Designing a minibinder against the ribonuclease VapC

The target is the bacterial ribonuclease VapC: MAYLLDTNVCVAIIRRHPVAVLARLKSLEEEPVGLSAITLAELEFGAAHSRQPEVARAAVEAFVMPFSILPFGGSATRTYGRLRAWLEDRGTPIGPLDTLIAAHALALGFTLVTNNLREFARVPGLATEDWMVPRPPPSPRQ

The starting minibinder is: DVNYADMSDDEIVAFAKEKLTIIFRFAGVTEPTGEQQEQFDLKLAFPVRAFRIKRREQREARARQ

Backbone model:
Amino acid sequence: MAYLLDTNVCVAIIRRHPVAVLARLKSLEEEPVGLSAITLAELEFGAAHSRQPEVARAAVEAFVMPFSILPFGGSATRTYGRLRAWLEDRGTPIGPLDTLIAAHALALGFTLVTNNLREFARVPGLATEDWMVPRPPPSPRQ
Amino acid sequence: DVNYADMSDDEIVAFAKEKLTIIFRFAGVTEPTGEQQEQFDLKLAFPVRAFRIKRREQREARARQ
Repeated sequence: MAYLLDTNVCVAIIRRHPVAVLARLKSLEEEPVGLSAITLAELEFGAAHSRQPEVARAAVEAFVMPFSILPFGGSATRTYGRLRAWLEDRGTPIGPLDTLIAAHALALGFTLVTNNLREFARVPGLATEDWMVPRPPPSPRQ
Repeated sequence: DVNYADMSDDEIVAFAKEKLTIIFRFAGVTEPTGEQQEQFDLKLAFPVRAFRIKRREQREARARQ
């Protein structure tokens, strides 16, 4: 299983260190956890827009180092075009940055980690998880 | 960029601590005290594992040459 973190989850980790998210990251043995280049662009914007841009940028750089930064191109761009057209044809658009991130997760076959399940529920075939909430205990098996 | 392949385990942990310290200073979080040590270990778990994996991948790539 591979995971893509959305931008809001990344901001939550940087600013609040939420125990539930950190515990879930710890529980992942070698499962890949990545960030879209779109998310990195949003984090760079937040740093540039902050009161102390150099300090914020250093924190973004430090935060992203353990993750894979996944480029947005190739099949992700084609998936985005198809997804956006599908959503618009049905009259159920989602936010423009959310459409890019959802298409990226779909193209990779990754599970999107987000606390905005309502928004992303409109995306067909997208696996999502909310790591801000506790999960039920797993069934007894190893 | 970063040469993980030549880092010892102690250097991996120190590197992860350095990165966390930068994030804590930005967020205004004080360094952990005794009872906060469990939370500090939780914050280190993922970065340390991630950097160890990057080290292994770099070492494996060198061995294939």

Nothing here was measured in a binding experiment, and every structure, contact and outcome is a computed prediction.

1. The first variant swaps I to D at position 22 and L to A at position 42, and it ranks far worse than the starting design. Originally, the binder's I22, in helix 1, rests on the target's A58 and A62, while its L42, in helix 2, covers the target's V19, L22, A23 and K26. The variant cannot be placed on the target with confidence. Putting a charge against two alanines and trimming a leucine to a methyl group could each be costly, and their effects cannot be separated here.

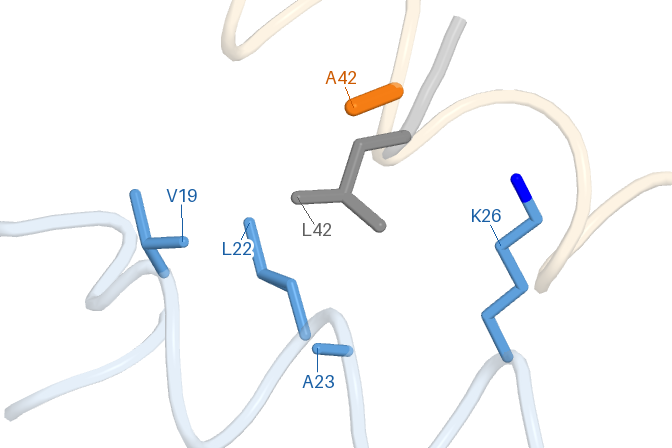
The L to A swap at position 42, laid onto the earlier design's pose near target V19, L22, A23 and K26, with the old side chain gray, the new one orange and the target's residues blue. These views use one predicted model apiece and draw its polar contacts as dashes; some don't hold up in repeat predictions, and the text doesn't count them.

2. Swapping L to M at position 42 gives a design that is inferior by the score. Of the four target residues that leucine touches, methionine reaches only L22. The side chain is still hydrophobic, but in this setting it seems to settle less fully on the surface. The starting design remains the current lead.

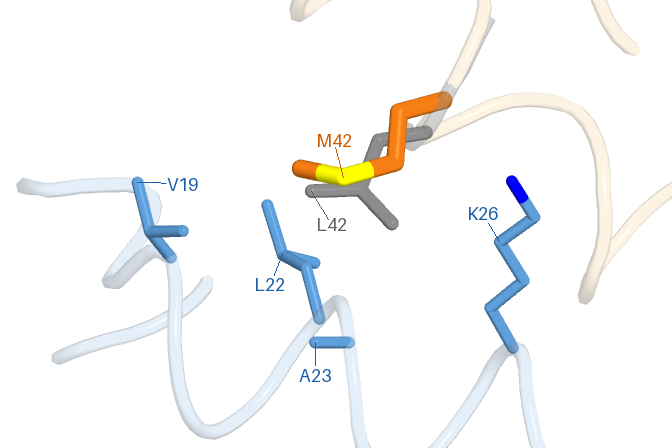
The L to M swap at position 42, with target V19, L22, A23 and K26.

3. With A to E at position 45 and F to Q at position 46, the design ranks far worse. The binder's A45 lies against the target's K26, and its F46 sits among the target's L25, V33, P66 and F67. After the swaps, the model finds no reliable binding arrangement. Losing an aromatic ring from such a nonpolar pocket is a plausible cause, though the glutamate may contribute too.

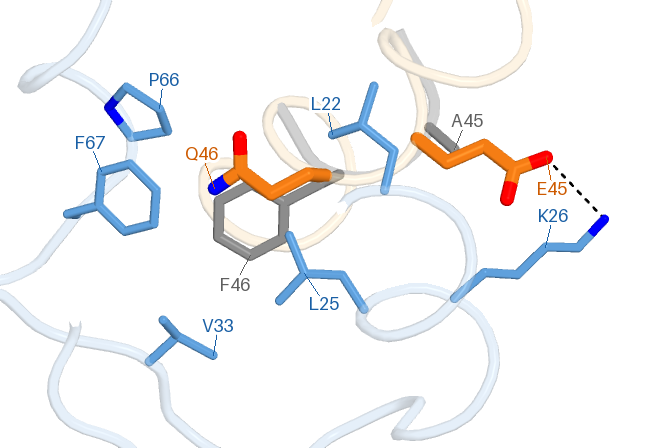
The A to E swap at position 45 and F to Q at position 46, with target residues including L25, K26, V33, P66 and F67.

4. Next comes K to Q at position 19, in helix 1, which ranks worse than the current lead. Lysine and glutamine both lie against the target's A62 and M65. The swap removes a positive charge and shortens the side chain, but the contacts do not explain the drop.

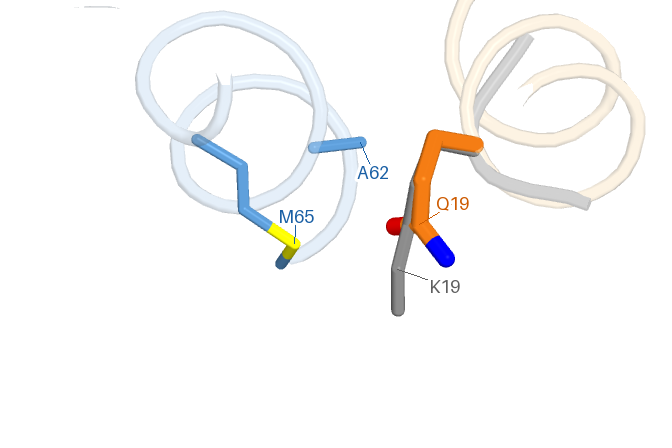
The K to Q swap at position 19, with target A62 and M65.

5. This variant pairs L to M at position 42 with K to L at position 43, and it is superior by the score. The binder's K43 touches the target's H17 and L22, whereas L43 touches I13 and L22, a fully hydrophobic pairing. M42 now covers all four target residues that L42 did. The binder's Q39 also joins in, meeting the target's H17 and L22 and hydrogen bonding to the H17 backbone, while the binder's R49 loses a bond to the backbone of target K26. Since methionine alone ranks worse in variant 2, the gain points to L43, at least alongside M42. Both swaps are carried into the new lead.

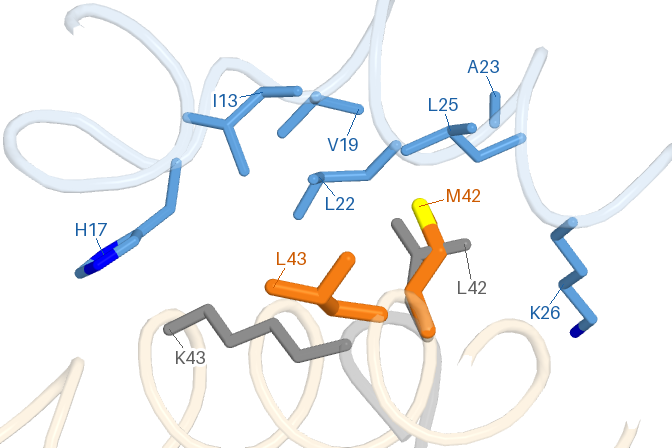
The L to M swap at position 42 and K to L at position 43, with target residues including I13, H17, V19 and L22.

6. Changing I to F at position 23 and L to I at position 43 leaves the design far inferior by the score. The binder's I23, in helix 1, fits against the target's I14, A62 and F63. Phenylalanine gives up A62 and reaches I13 and H17 instead, and I43 keeps only the target's L22. The binder's F26 and A27 both lose the target's R15, and Q39 loses its hydrogen bond. The larger ring may push helix 1 out of place, but the branched isoleucine could also be responsible.

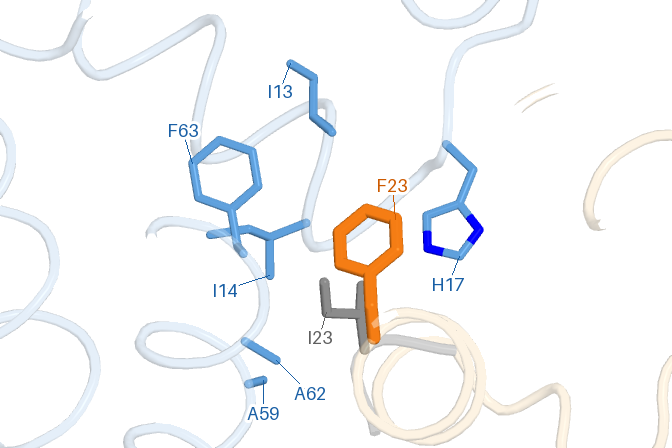
The I to F swap at position 23, with target I13, I14, H17, A59, A62 and F63.

7. A swap of T to S at position 33 ranks about level with the current lead. This binder residue lies in the loop between the helices, and neither side chain makes lasting contact with the target. Removing a methyl group here appears to matter little, and the lead keeps its threonine.

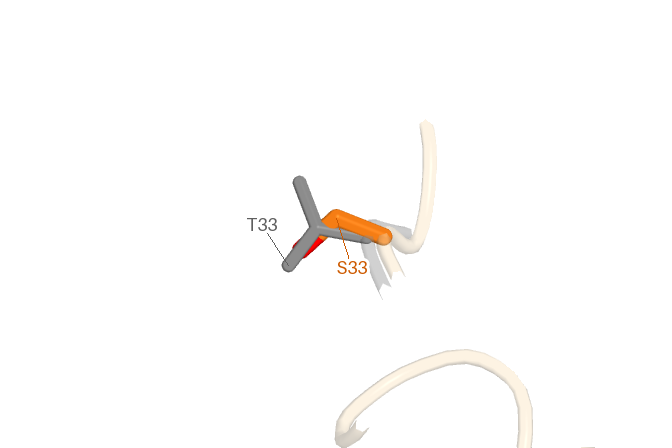
The T to S swap at position 33, with no target residue near enough to be drawn.

8. Combining K to Q at position 19 with M to L at position 42 makes little difference to the ranking. Q19 keeps the target's A62 and M65. L42 touches only the target's L22, and the binder's R49 regains its bond to the backbone of target K26. The penalty seen for Q19 in variant 4 is not evident here, so it may depend on context or be offset by the second swap. Neither is kept.

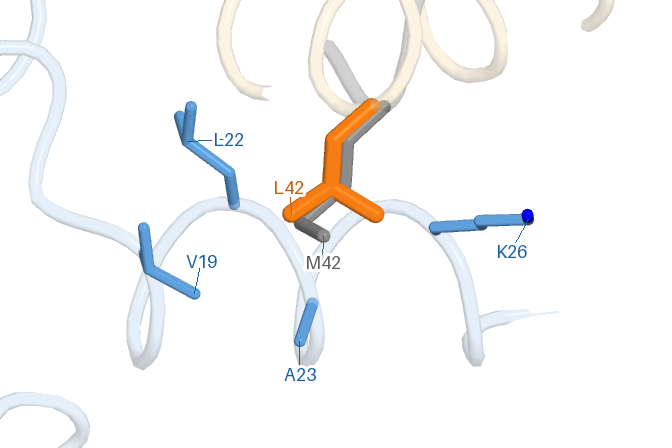
The M to L swap at position 42, with target V19, L22, A23 and K26.

9. With P to F at position 47, the design ranks better. Proline, in the middle of helix 2, touches only the target's P66, while phenylalanine reaches both P66 and F63. Elsewhere, the binder's Q39 adds the target's V19, its R49 bonds to the target's K26 backbone again, and its F46 loses the target's V33. The ring probably helps by covering more hydrophobic surface, and replacing proline also restores a backbone NH that may steady the helix. This variant becomes the current lead.

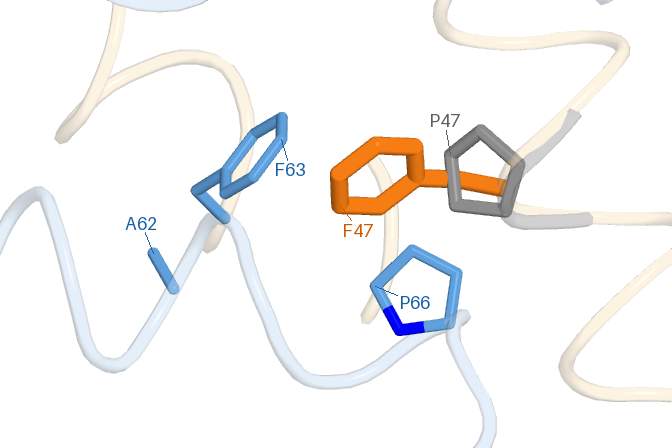
The P to F swap at position 47, with target A62, F63 and P66.

10. The next pair, M to L at position 42 and F to Y at position 47, is neither superior nor inferior by the score. L42 holds the target's L22, A23 and K26 but misses V19. Y47 stays on the target's P66 and trades packing against F63 for hydrogen bonds to the backbone of A62 and F63. Those bonds may only make up for the lost packing and the cost of taking a hydroxyl out of water. The lead is unchanged.

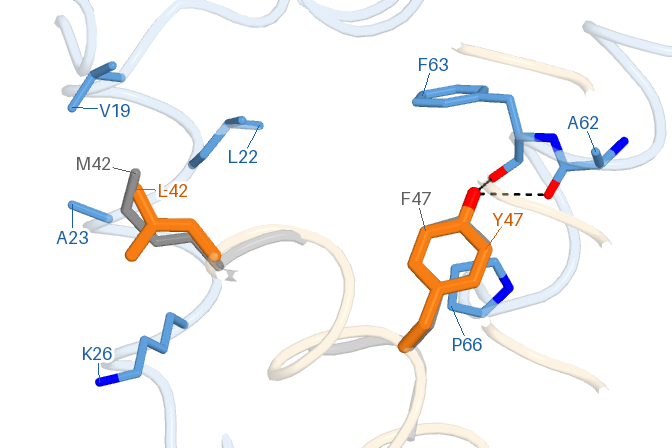
The M to L swap at position 42 and F to Y at position 47, with target residues including V19, L22, A62, F63 and P66.

11. Swapping F to W at position 46 leaves the ranking roughly where it is. Tryptophan retains the target's L25 and F67, gains V33 and loses P66. Meanwhile, the binder's M42 lets go of the target's K26, and its F47 of the target's F63. The pocket seems to accept a larger ring at the expense of neighbouring contacts, and F46 stays.

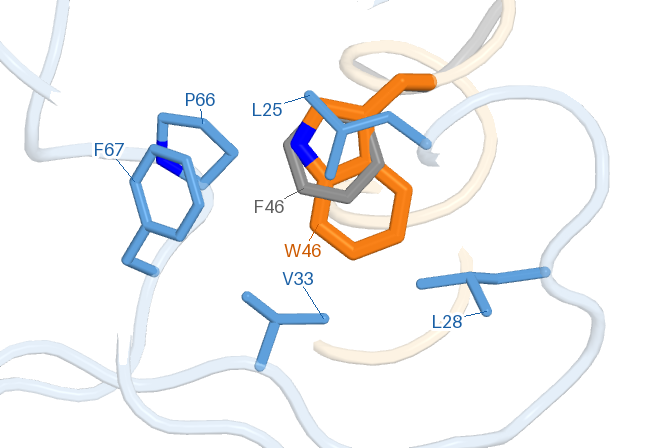
The F to W swap at position 46, with target L25, L28, V33, P66 and F67.

12. This variant makes Y to W at position 4 and F to H at position 26, and it ranks much like the current lead. In the binder's N-terminal loop, Y4 only grazes the target's M65, while W4 rests against it. In helix 1, F26 spans the target's I14, R15, V55, A56 and A59, but H26 keeps just the two alanines. The binder's E35 also picks up the target's V19, and its K54 bonds to the target's M65 backbone. Gains and losses may cancel, and neither swap is carried forward.

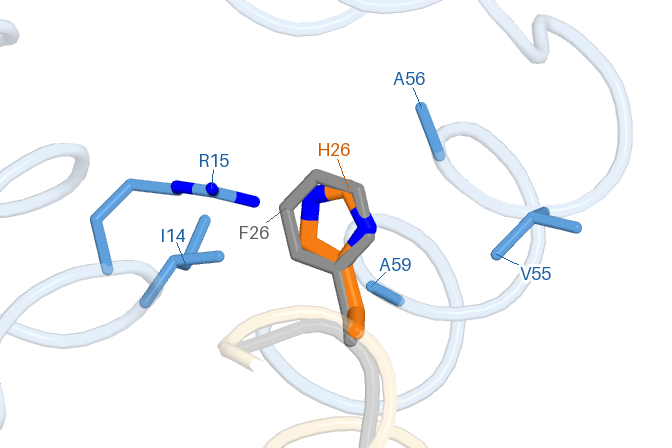
The F to H swap at position 26, with target I14, R15, V55, A56 and A59.

13. For F to L at position 15 together with R to Q at position 49, the result is a near tie. Leucine, in helix 1, takes over the phenylalanine's contact with the target's M65. R49, in helix 2, hydrogen bonds to the backbone of the target's L25, K26, L28 and E29, where a helix ends and a loop begins. The shorter glutamine keeps the bonds to L28 and E29, which suggests that the full set is not essential. The lead retains F15 and R49.

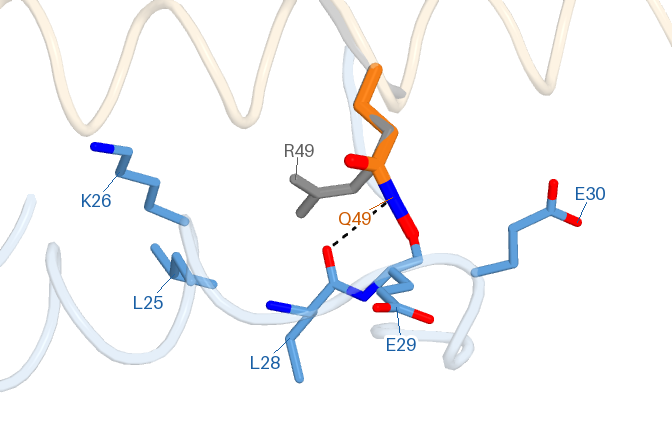
The R to Q swap at position 49, with target L25, K26, L28, E29 and E30.

14. Changing F to Y at position 26 yields a comparable rank. Tyrosine preserves all of phenylalanine's contacts and adds a hydrogen bond to the target's R15. That bond may be worth little more than the bonds to water it replaces, and the swap is not adopted.

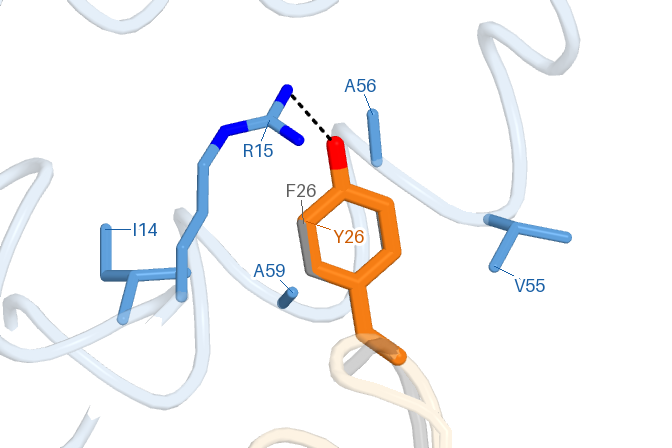
The F to Y swap at position 26, with target I14, R15, V55, A56 and A59.

15. Two swaps, I to W at position 23 and Q to W at position 39, produce a design that is inferior by the score. Like phenylalanine before it, W23 leaves the target's A62 for I13 and H17, and it also bonds to the I14 backbone. W39 stays on the target's H17 and L22 but loses V19 and the bond to the H17 backbone. The binder's F47 gains the target's A62, while its I22, A27 and L43 lose the target's A62, R15 and I13, respectively. The echo of variant 6 suggests crowding at position 23, although neither ring is tested alone.

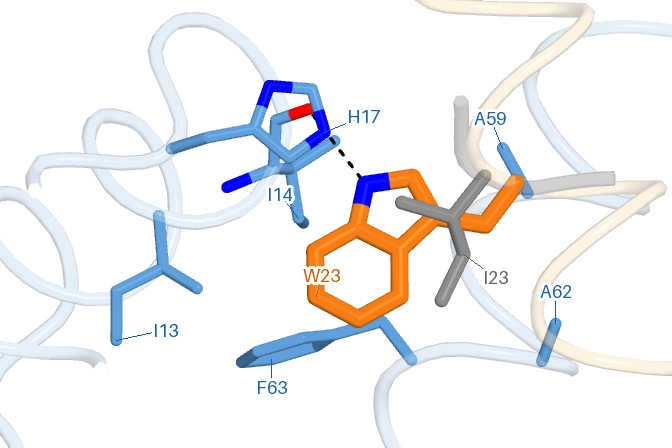
The I to W swap at position 23, with target I13, I14, H17, A59, A62 and F63.

16. With I to V at position 23 and F to Y at position 47, the design ranks about the same as the current lead. Valine keeps the target's A62 and F63 but falls short of I14, and the binder's L43 loses the target's I13. Y47 makes the same backbone bonds as in variant 10. Position 23 appears to tolerate a slightly smaller side chain more readily than a large ring. The lead does not change.

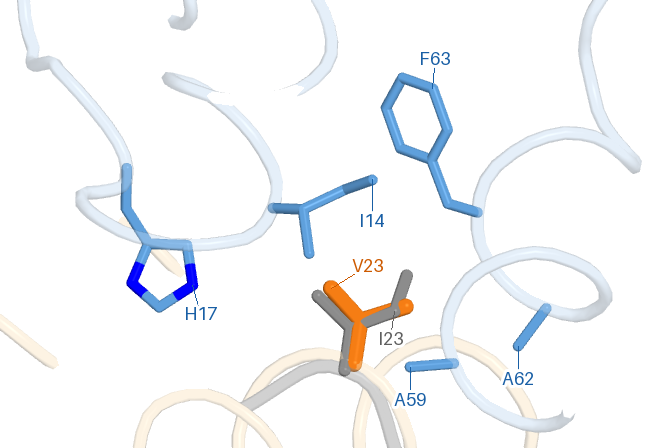
The I to V swap at position 23, with target I14, H17, A59, A62 and F63.

17. Swapping V to P at position 2 has no clear effect on the rank. At the binder's N-terminus, valine only brushes the target's M65, while proline settles against it. The binder's F47 loses the target's F63 at the same time. The added contact at the edge of the interface brings no net benefit, and the swap is not kept.

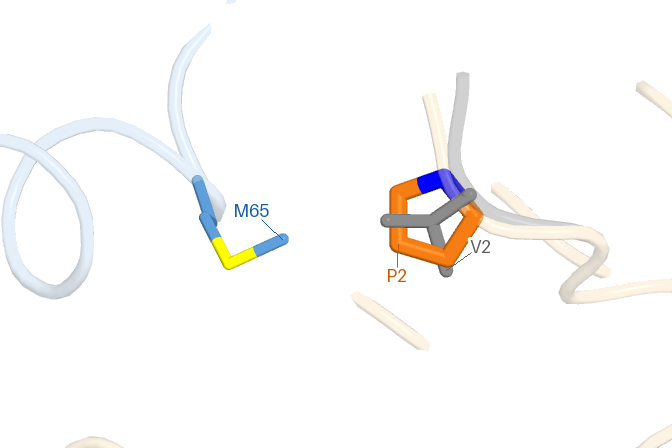
The V to P swap at position 2, with target M65.

The best design overall is variant 9, which carries L to M at position 42, K to L at position 43 and P to F at position 47. It ranks far better than the starting design, and its interface is predicted with confidence.

Its sequence is: DVNYADMSDDEIVAFAKEKLTIIFRFAGVTEPTGEQQEQFDMLLAFFVRAFRIKRREQREARARQ

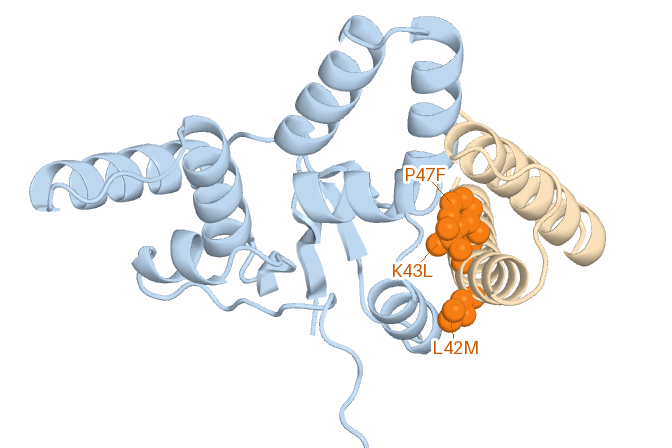
The final complex, with the target pale blue, the binder pale orange and the side chains that differ from the start as orange spheres.

The predictions favor a binder that lays two helices across a largely hydrophobic face of VapC. On helix 2, they favor leucine at position 43 against the target's I13 and L22, with methionine or leucine beside it at position 42. Position 46 suits phenylalanine or tryptophan near the target's L25 and F67, and position 47 suits phenylalanine or tyrosine by the target's F63 and P66. On helix 1, the model is content with isoleucine at position 22, isoleucine or valine at position 23, and phenylalanine or tyrosine at position 26.

Polar contacts frame this core in the modelled complex. The binder's Q39 bonds to the target's H17 backbone, its R49 bonds to the backbone between target L25 and E29, and its R56 forms a salt bridge with the target's E30. Extra hydrogen bonds from tyrosines and extra N-terminal contact with the target's M65 bring no clear predicted gain.

The predictions argue against lysine at position 43 and proline at position 47, and give some reason to keep lysine at position 19. They also caution against large rings at position 23, polar side chains at positions 22 and 46, and alanine at position 42, although each of these is seen only alongside a second swap.